Fitting a nanobody to a phosphotransferase family protein from Paenibacillus

The site we look at today poses a mixed chemical problem. One part is a greasy helical surface, rich in leucine, methionine and tyrosine, which wants to be covered by something equally greasy. Right beside it sit acidic side chains, which want a positive partner, and neutral polar ones, which can hydrogen-bond. A binder has to satisfy all of them at once. The target is a phosphotransferase enzyme family protein from unclassified Paenibacillus, and the sequence shown may be one domain of it. The binder is a nanobody, a single antibody domain that reaches its target mainly through three loops, CDR1, CDR2 and CDR3.

Target sequence: MSDVLSYGRTVGEISFALQQFESDSVDVAYPAIAFHDFYNLHSLSNQTKINEFLVCPPFEIDAEQIAVLQGYYECGFNRAPELNVLPKQMVHHDILVFNLLIDPQSREMSGVLDFDFAARDIRIWELSICLNHLLQHEDQTLTKVELFLDEYRKNMRLTRAEIDWIPYTMQLYYVSLLSIYIGQHLAGRNIASYFQLMLKQLMIRKEWMERNQHEFVEMLYSKCL

Starting nanobody: QVQLQESGGGLVQAGGSLRLSCAASGTTFNILITGWYRQAPGKERELVASINIIGDTKYADSVKGRFTISRDNAKNTVYLQMNSLKPEDTAVYYCAVEVFFPGPRPREETYWGQGTQVTVSS

Modelled complex:
Amino acid sequence: MSDVLSYGRTVGEISFALQQFESDSVDVAYPAIAFHDFYNLHSLSNQTKINEFLVCPPFEIDAEQIAVLQGYYECGFNRAPELNVLPKQMVHHDILVFNLLIDPQSREMSGVLDFDFAARDIRIWELSICLNHLLQHEDQTLTKVELFLDEYRKNMRLTRAEIDWIPYTMQLYYVSLLSIYIGQHLAGRNIASYFQLMLKQLMIRKEWMERNQHEFVEMLYSKCL
Amino acid sequence: QVQLQESGGGLVQAGGSLRLSCAASGTTFNILITGWYRQAPGKERELVASINIIGDTKYADSVKGRFTISRDNAKNTVYLQMNSLKPEDTAVYYCAVEVFFPGPRPREETYWGQGTQVTVSS
Repeated sequence: MSDVLSYGRTVGEISFALQQFESDSVDVAYPAIAFHDFYNLHSLSNQTKINEFLVCPPFEIDAEQIAVLQGYYECGFNRAPELNVLPKQMVHHDILVFNLLIDPQSREMSGVLDFDFAARDIRIWELSICLNHLLQHEDQTLTKVELFLDEYRKNMRLTRAEIDWIPYTMQLYYVSLLSIYIGQHLAGRNIASYFQLMLKQLMIRKEWMERNQHEFVEMLYSKCL
Repeated sequence: QVQLQESGGGLVQAGGSLRLSCAASGTTFNILITGWYRQAPGKERELVASINIIGDTKYADSVKGRFTISRDNAKNTVYLQMNSLKPEDTAVYYCAVEVFFPGPRPREETYWGQGTQVTVSS
């Protein structure tokens, strides 16, 4: 429980600091990405290569899960212009436990490492990524989300439009990762287990949203508007 | 930090059965693979059985048909059911987990338990 509070506070503080850094640094050219721009996340995994992979996978993948994934590619591609107009800032894109420094005395997170994927993007990517990490265990309760958000909200507020998109960007996160993994496969890396695990996480998150989206969005409105 | 607690070892007669347990605790966001390894005196540690997050299993040839690995995700616990035990199964059995850190650059780290003795008398 204290780890969830510390994680929420750290993510909120990092997000706020990255927002302030951008506004203070008028002469710095930032890299920019759209993490939902699946066909441009890896130089080897363009639309043609991704479509070929999904039609004839190089390892065994559940056909129903492939069909669901293909639906996310189509819908996400068609809706990308709606996402592109949301508020932007510098985004870390990879705030995981192993990227965080923990003070051994307090057991609190005291810093973050590995800014290799930091870029200007729609800012809800940070929250969406971190909420997925929070929910990747079997104990996928809204109580954990509530505790996270109680600390996150101390530094960050979101627009209603942003909140309305978070359930979808949480699902699209896995599509973005799978696009990158396809590119890594084309570069010769063995990604079969990673692909299967993240595709399973997409299915779990889809089902979780079917059960929880209304209450989850109301919680976001209550805590983060 | 991940911590692993093995249990269920002991002394058993040939032909008997034991069930080993490996309970994981600490920050364990994504255990990718849990495996059982064994090391007999004077021999190298060898993989006995493993199970990954989607339920795929692997077994050493010497234990196929006799040992079964299974998982209880609610308890973060993996079991090794060992049937038809032979004296050559005598070893210290170690639980190991490979923790997957998802992201654009996926990473893995391996954590080991302290081991539990299994002794099979003839």

Residues are counted straight along each chain, not by an antibody numbering scheme. Every structure and every effect on binding described here comes from a prediction model, not from a laboratory measurement.

In the starting model, CDR3 does most of the work. The binder's Phe100 lies on the target's Tyr194, Leu197 and Met198, while its Arg105 and Arg107 form salt bridges with the target's Asp116 and Asp114. CDR1 and CDR2 add Phe29, Leu32 and Ile53 around the edge. Each trial below changes the best design so far, which I call the reference.

1. The first trial makes two swaps in CDR3, Pro102→Leu and Gly103→Ser. In the reference, Pro102 rests on the target's Met198, and the backbone of Gly103 hydrogen-bonds to Tyr181. Seemingly, the predicted affinity of the Pro102→Leu, Gly103→Ser variant is about the same as that of the reference, so the starting nanobody stays in place. Leu102 now reaches Tyr194 and Leu197 as well as Met198, and Ser103 keeps the backbone bond to Tyr181. But the whole pose shifts, and the binder's Arg107 loses its salt bridge with Asp114. Perhaps the extra greasy contact and the lost charge pair roughly cancel.

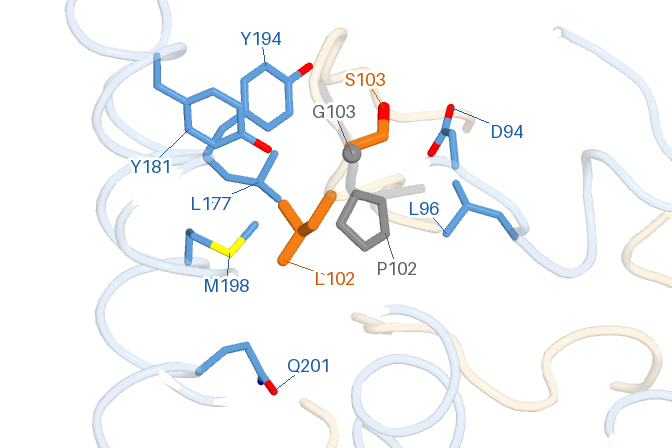
Pro102→Leu and Gly103→Ser, with the old side chains in gray, the new ones in orange and target residues including Tyr181, Tyr194 and Met198 in blue. These views use one predicted model apiece and draw its polar contacts as dashes; the text counts only contacts that most of the models share.

2. The second trial stays in CDR3, with Phe100→Tyr and Arg107→Leu. Phe100 covers the target's Tyr194, Leu197 and Met198. Arg107 lies against Phe98, hydrogen-bonds to Asn99 and pairs with Asp114. This double swap yields a binder predicted to grip the target less firmly than the reference, which is therefore kept. The model settles on no reliable placement for either new side chain, so there are no new contacts to read. Leucine cannot replace arginine's charge, which may contribute, but the two swaps cannot be separated here.

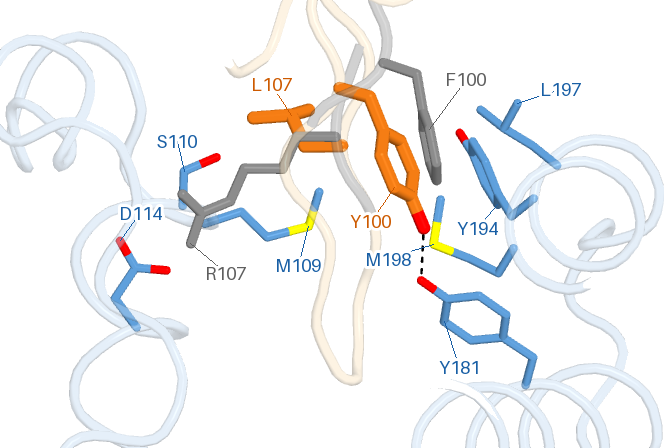
Phe100→Tyr and Arg107→Leu, drawn with target residues including Asp114, Tyr194, Leu197 and Met198.

3. Next come three neighbours in CDR3: Arg105→Val, Pro106→Lys and Arg107→Lys. In the reference, Arg105 pairs with the target's Asp116 and lies on Phe117. Pro106 nestles among Tyr181, Arg189 and Tyr194, with a backbone hydrogen bond to Arg189. Arg107 has the contacts just described. In our computational screen, the triple swap was predicted to weaken binding, and the reference does not change. Again the model gives no dependable position for the new residues. One plausible factor is that valine at 105 gives up the positive charge facing Asp116, though the other two swaps may share the blame.

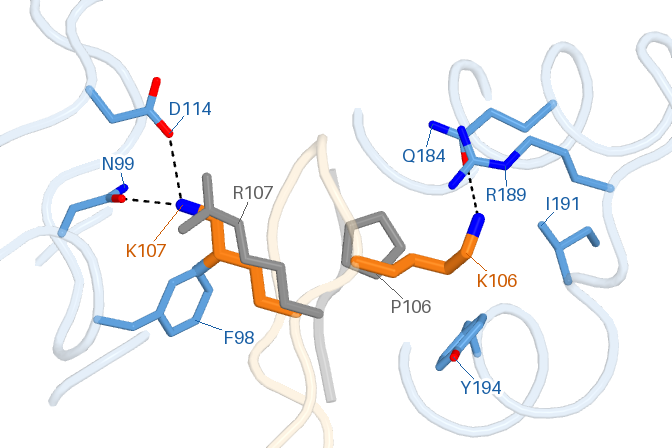
Pro106→Lys and Arg107→Lys, drawn with target residues including Phe98, Asp114, Arg189 and Tyr194.

4. This trial pairs Ile53→Leu in CDR2 with Gly103→Phe in CDR3. Ile53 touches the target's Leu197, and Gly103 offers its backbone to Tyr181. Seemingly, the variant's predicted affinity is about the same as that of the reference, and neither swap is kept. The pose shifts again. Leu53 moves to Gln136 and His137, with a backbone-to-backbone hydrogen bond to Glu138, while Phe103 finds Phe35, Asp94, Phe117, Leu177 and Ile180. Meanwhile the binder's Arg105 loses its salt bridge with Asp116. The new aromatic packing may be paying for that loss.

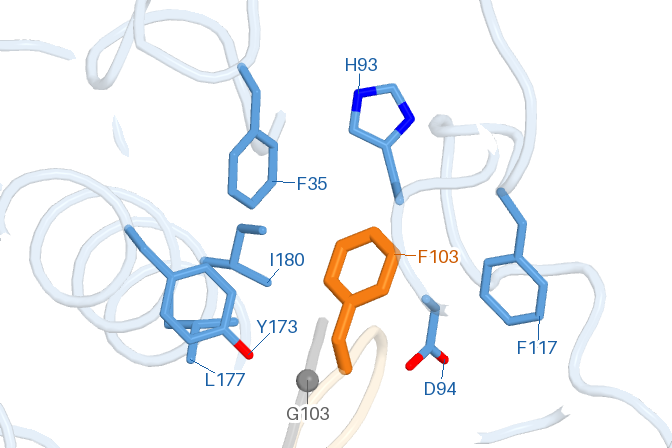
Gly103→Phe, drawn with target residues including Phe35, Phe117, Leu177 and Ile180.

5. Here the swaps are Ile54→Leu in CDR2 and Glu109→Arg near the end of CDR3. Ile54 only grazes the target's Gln196, and Glu109 has no stable contact with the target. The pair yields a binder predicted to grip the target more firmly than the reference. Both swaps are carried forward, and this variant becomes the new reference. Leu54 now sits properly against Gln196, Arg109 lies along Phe98, and the binder's Phe101 also gains Val97. The added contact at the edges fits the gain, but the trial does not say which swap matters more.

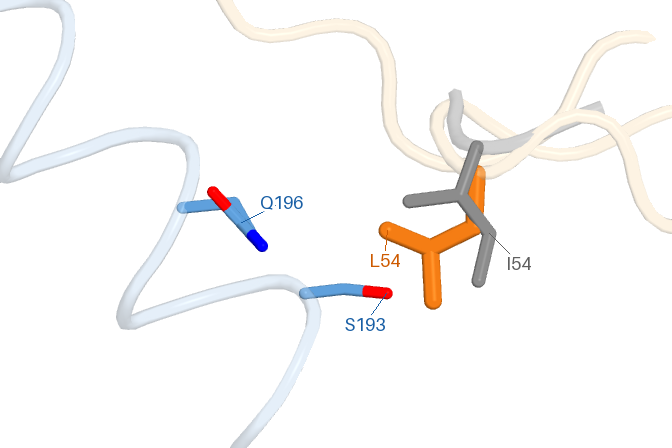
Ile54→Leu, with the old binder laid onto the new pose and the target's Ser193 and Gln196 drawn.

6. The sixth trial combines Phe29→Val in CDR1 with Pro106→Tyr in CDR3. In the current reference, Phe29 lies against the target's Gln201 and Ile204, and Pro106 against Tyr181 and Tyr194. In our computational screen, this pair was predicted to leave binding about unchanged, so the reference stands. Val29 keeps only Ile204. Tyr106 spreads over Tyr181, Gln184, Arg189 and Tyr194 and hydrogen-bonds to Gln184. The larger residue at 106 may be making up for the smaller one at 29.

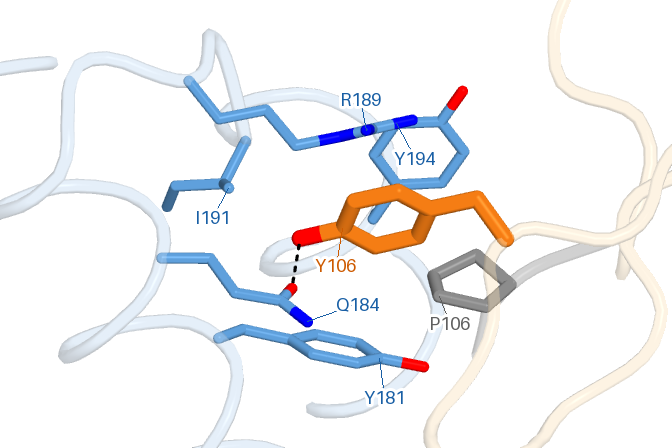
Pro106→Tyr, drawn with target residues including Tyr181, Gln184, Arg189 and Tyr194.

7. Phe29→Val returns, this time with Arg105→His. Phe29 again starts on the target's Gln201 and Ile204, while Arg105 now bridges both Asp114 and Asp116 and lies on Phe117. Seemingly, the variant's predicted affinity is lower than that of the reference, which is retained. Val29 turns up against Gln136. His105 still touches Phe117, but both salt bridges are gone. Since the same valine came through the previous trial without a net loss, suspicion falls on position 105, where histidine is a weaker positive partner for two acids.

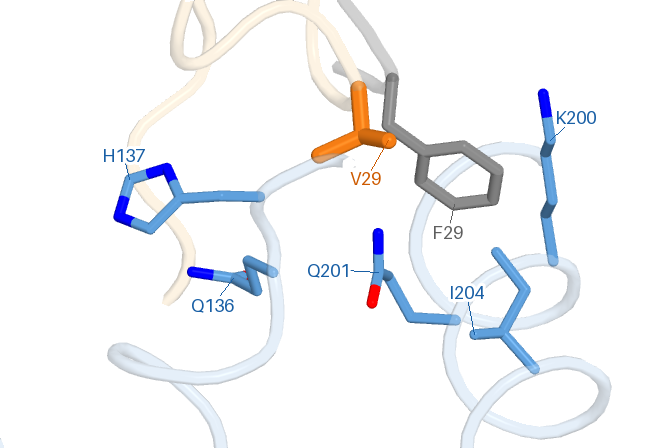
Phe29→Val, drawn with target residues including Gln136, Gln201 and Ile204.

8. Now Phe29→Trp in CDR1 goes in together with Phe100→Thr in CDR3. Phe29 has the contacts just given, and Phe100 covers the target's Tyr181, Tyr194, Leu197 and Met198. The pair yields a binder predicted to grip the target about as firmly as the reference, so neither swap is kept. Trp29 reaches Gln136, Leu197 and Gln201. Thr100 holds on to Tyr194 alone, and the binder's Leu32 lets go of Leu197. The broad tryptophan may be offsetting what the small threonine gives up.

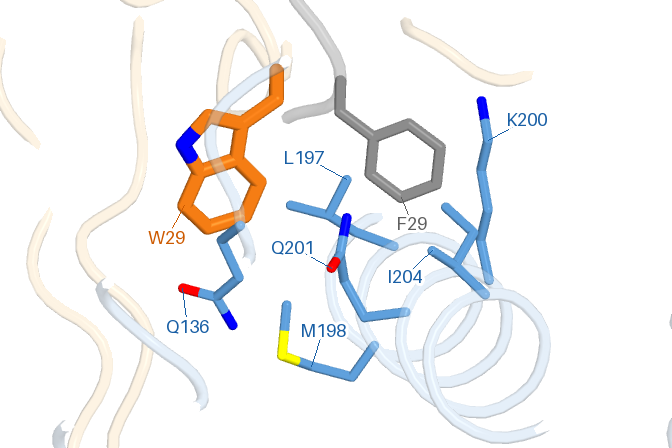
Phe29→Trp, drawn with target residues including Gln136, Leu197 and Gln201.

9. The next two swaps are Phe29→Thr in CDR1 and Ile53→Tyr in CDR2. Phe29 still rests on the target's Gln201 and Ile204, and Ile53 on Ser193 and Leu197. In our computational screen, this pair was predicted to strengthen binding. Both swaps are carried forward into a new reference. The side chain of Thr29 hydrogen-bonds to the backbone of Gln136 and also to Gln201. Tyr53 covers Ser193, Gln196 and Leu197, with a hydrogen bond to Gln196, and the binder's Asn30 gains one to Gln136. A small polar residue plausibly suits the glutamines near 29, while a ring at 53 covers more surface. Their shares remain unknown.

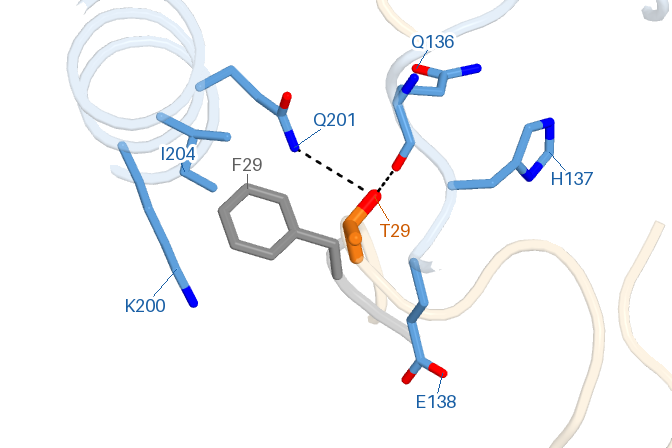
Phe29→Thr, drawn with target residues including Gln136, Gln201 and Ile204.

10. This trial joins Thr28→Val in CDR1 to Phe100→Asp in CDR3. Thr28 makes only marginal contact with the target's Glu138, while Phe100 still covers Tyr181, Tyr194, Leu197 and Met198. Seemingly, the variant's predicted affinity is far lower than that of the reference, which stays. The model cannot place either new residue with confidence. A negative charge is a poor match for that greasy patch, which is the likelier reason, although Val28 was never tried alone.

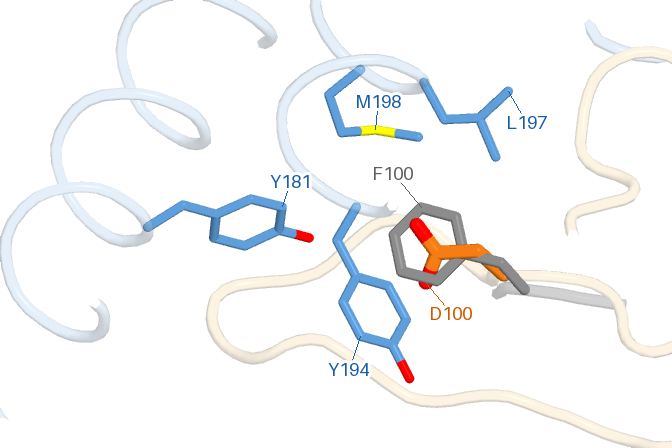
Phe100→Asp, drawn with the target's Tyr181, Tyr194, Leu197 and Met198.

11. Thr29→Ser is now tried with Phe100→Leu. Thr29 hydrogen-bonds to the target's Gln136 and Gln201, and Phe100 sits on its usual patch. The pair yields a binder predicted to grip the target about as firmly as the reference, which is kept. Ser29 retains the bond to Gln201 but not the one to Gln136. Leu100 still covers Tyr194 and Leu197, and the binder's Arg107 picks up Leu96. Leucine is smaller than phenylalanine but just as greasy, which may be why so little changes.

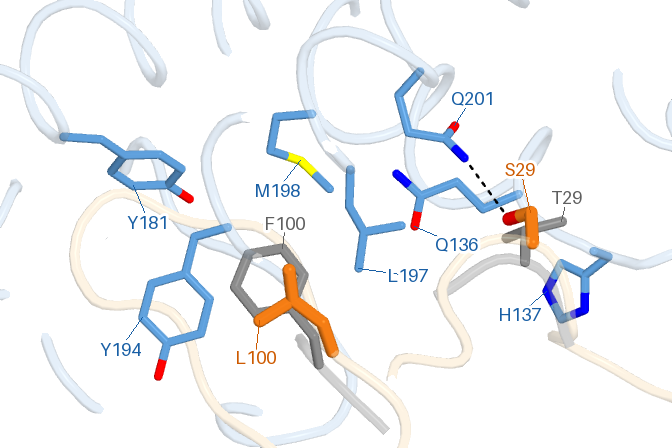
Phe100→Leu and Thr29→Ser, drawn with target residues including Gln136, Tyr194, Leu197 and Gln201.

12. Phe100→Leu comes back beside Phe101→Met, its neighbour in CDR3. Phe100 covers the same four target residues as before, and Phe101 touches Leu96, Val97 and Phe98. In our computational screen, the pair was predicted to leave binding about unchanged, and the reference stays. Leu100 keeps Tyr194 and Leu197, Met101 keeps Phe98, and the binder's Thr27 gains Gln136. Both new side chains remain greasy, so the character of the contact is preserved even as its area shrinks.

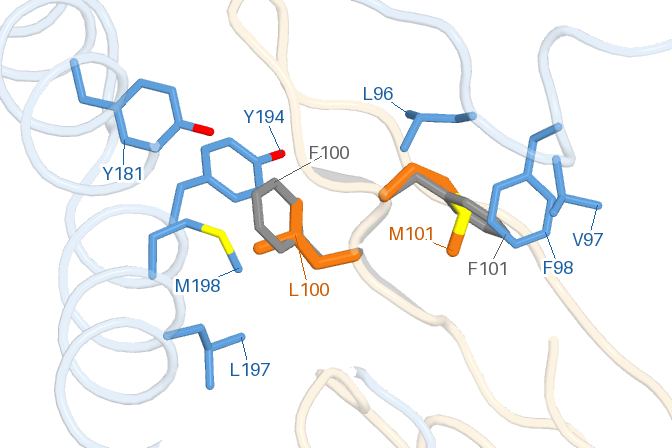
Phe100→Leu and Phe101→Met, drawn with target residues including Phe98, Tyr194, Leu197 and Met198.

13. Phe100→Leu appears once more, with Arg105→Gly. Phe100 has its usual contacts, and Arg105 bridges the target's Asp114 and Asp116 while lying on Phe117. Seemingly, the variant's predicted affinity is lower than that of the reference, so nothing is carried forward. Leu100 behaves as it did before, but Gly105 hardly meets Phe117, and the binder's Phe101 loses Val97. Leucine at 100 cost nothing overall in the two previous pairs, so the loss probably lies in removing arginine's charge and bulk.

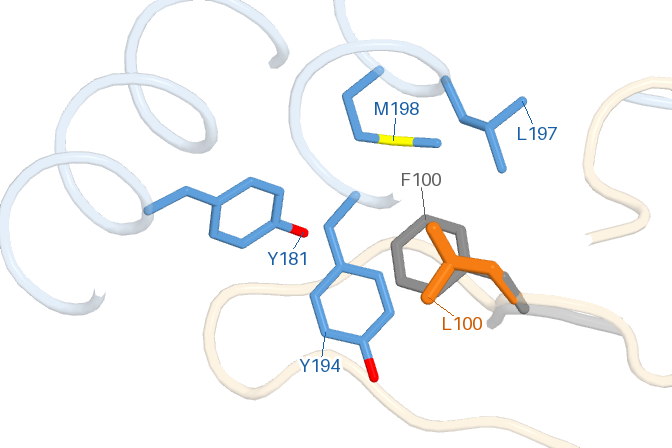
Phe100→Leu, drawn with the target's Tyr181, Tyr194, Leu197 and Met198.

14. This trial takes Phe100→Leu and Phe101→Met together again and adds Tyr53→Phe in CDR2. Tyr53 lies on the target's Ser193, Gln196 and Leu197 and hydrogen-bonds to Gln196; the two CDR3 residues start as before. The triple swap yields a binder predicted to grip the target more firmly than the reference. All three swaps are carried forward. Phe53 keeps the same neighbours without the hydrogen bond, Leu100 now holds Met198 too, and the binder's Leu32 gains Ser193. The CDR3 pair alone was neutral, so the gain points to Tyr53→Phe in this setting, perhaps because a purely greasy ring suits the spot better.

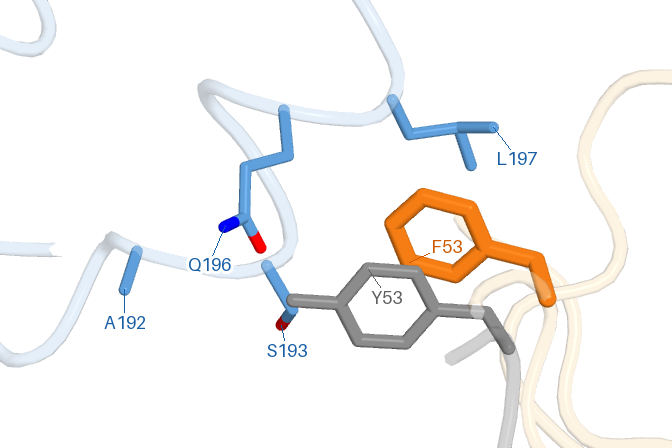
Tyr53→Phe, drawn with target residues including Ser193, Gln196 and Leu197.

15. Here Thr29→Ser returns, paired with Glu98→Leu at the start of CDR3. The side chain of Thr29 hydrogen-bonds to the backbone of the target's Gln136, and its own backbone bonds to Gln201. Glu98 has no lasting contact with the target. In our computational screen, the pair was predicted to strengthen binding, and both swaps are carried forward. Yet Ser29 makes the same two bonds, Leu98 still touches nothing steadily, and the binder's Asn30 even loses a hydrogen bond to Gln201. The contacts do not explain this gain.

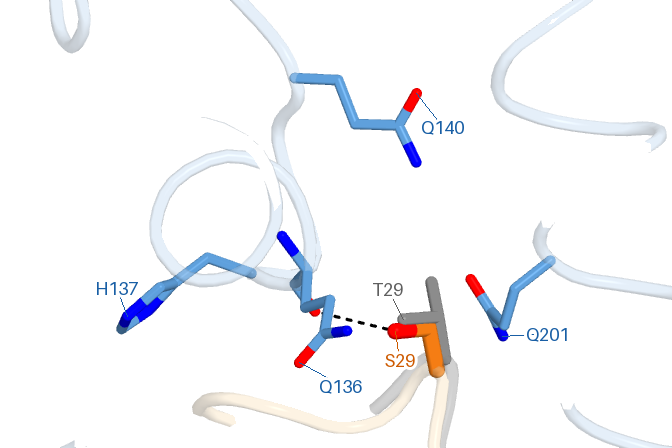
Thr29→Ser, drawn with target residues including Gln136 and Gln201.

That variant is the overall best, and its binding is predicted to be far stronger than that of the starting nanobody. It carries Phe29→Ser, Ile53→Phe, Ile54→Leu, Glu98→Leu, Phe100→Leu, Phe101→Met and Glu109→Arg.

Final nanobody: QVQLQESGGGLVQAGGSLRLSCAASGTTSNILITGWYRQAPGKERELVASINFLGDTKYADSVKGRFTISRDNAKNTVYLQMNSLKPEDTAVYYCAVLVLMPGPRPRERTYWGQGTQVTVSS

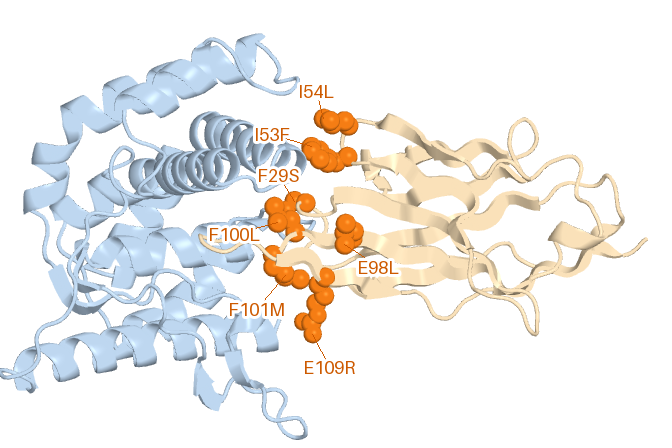
The whole final complex, with the target in pale blue, the binder in pale orange and the side chains that differ from the start as orange spheres.

So what does this target want from a binder? The predictions favor arginine at 105, facing the target's Asp114 and Asp116. Valine, histidine and glycine there all came with weaker predicted binding, though always alongside other swaps. At 100, they favor a greasy side chain over Tyr194, Leu197 and Met198. Leucine serves well, threonine was tolerated beside Trp29, and aspartate is the one to avoid.

At 53, an aromatic ring over Ser193, Gln196 and Leu197 looks best, and phenylalanine seems to need no hydroxyl. At 29, a small polar residue, threonine or serine, fits the glutamines at 136 and 201, although valine and tryptophan each passed in one pairing. Around 102 to 104, the final model keeps the original Pro-Gly-Pro, with backbone hydrogen bonds to Tyr181 and Gln184. Bulkier choices at 102 and 103 shifted the pose without predicted benefit.

Leu54, Leu98 and Arg109 came in with favorable pairs, but their own shares are unproven. The broad advice is to keep the greasy patch covered, keep a positive charge on the acids, and place no negative charge where the helix is greasy.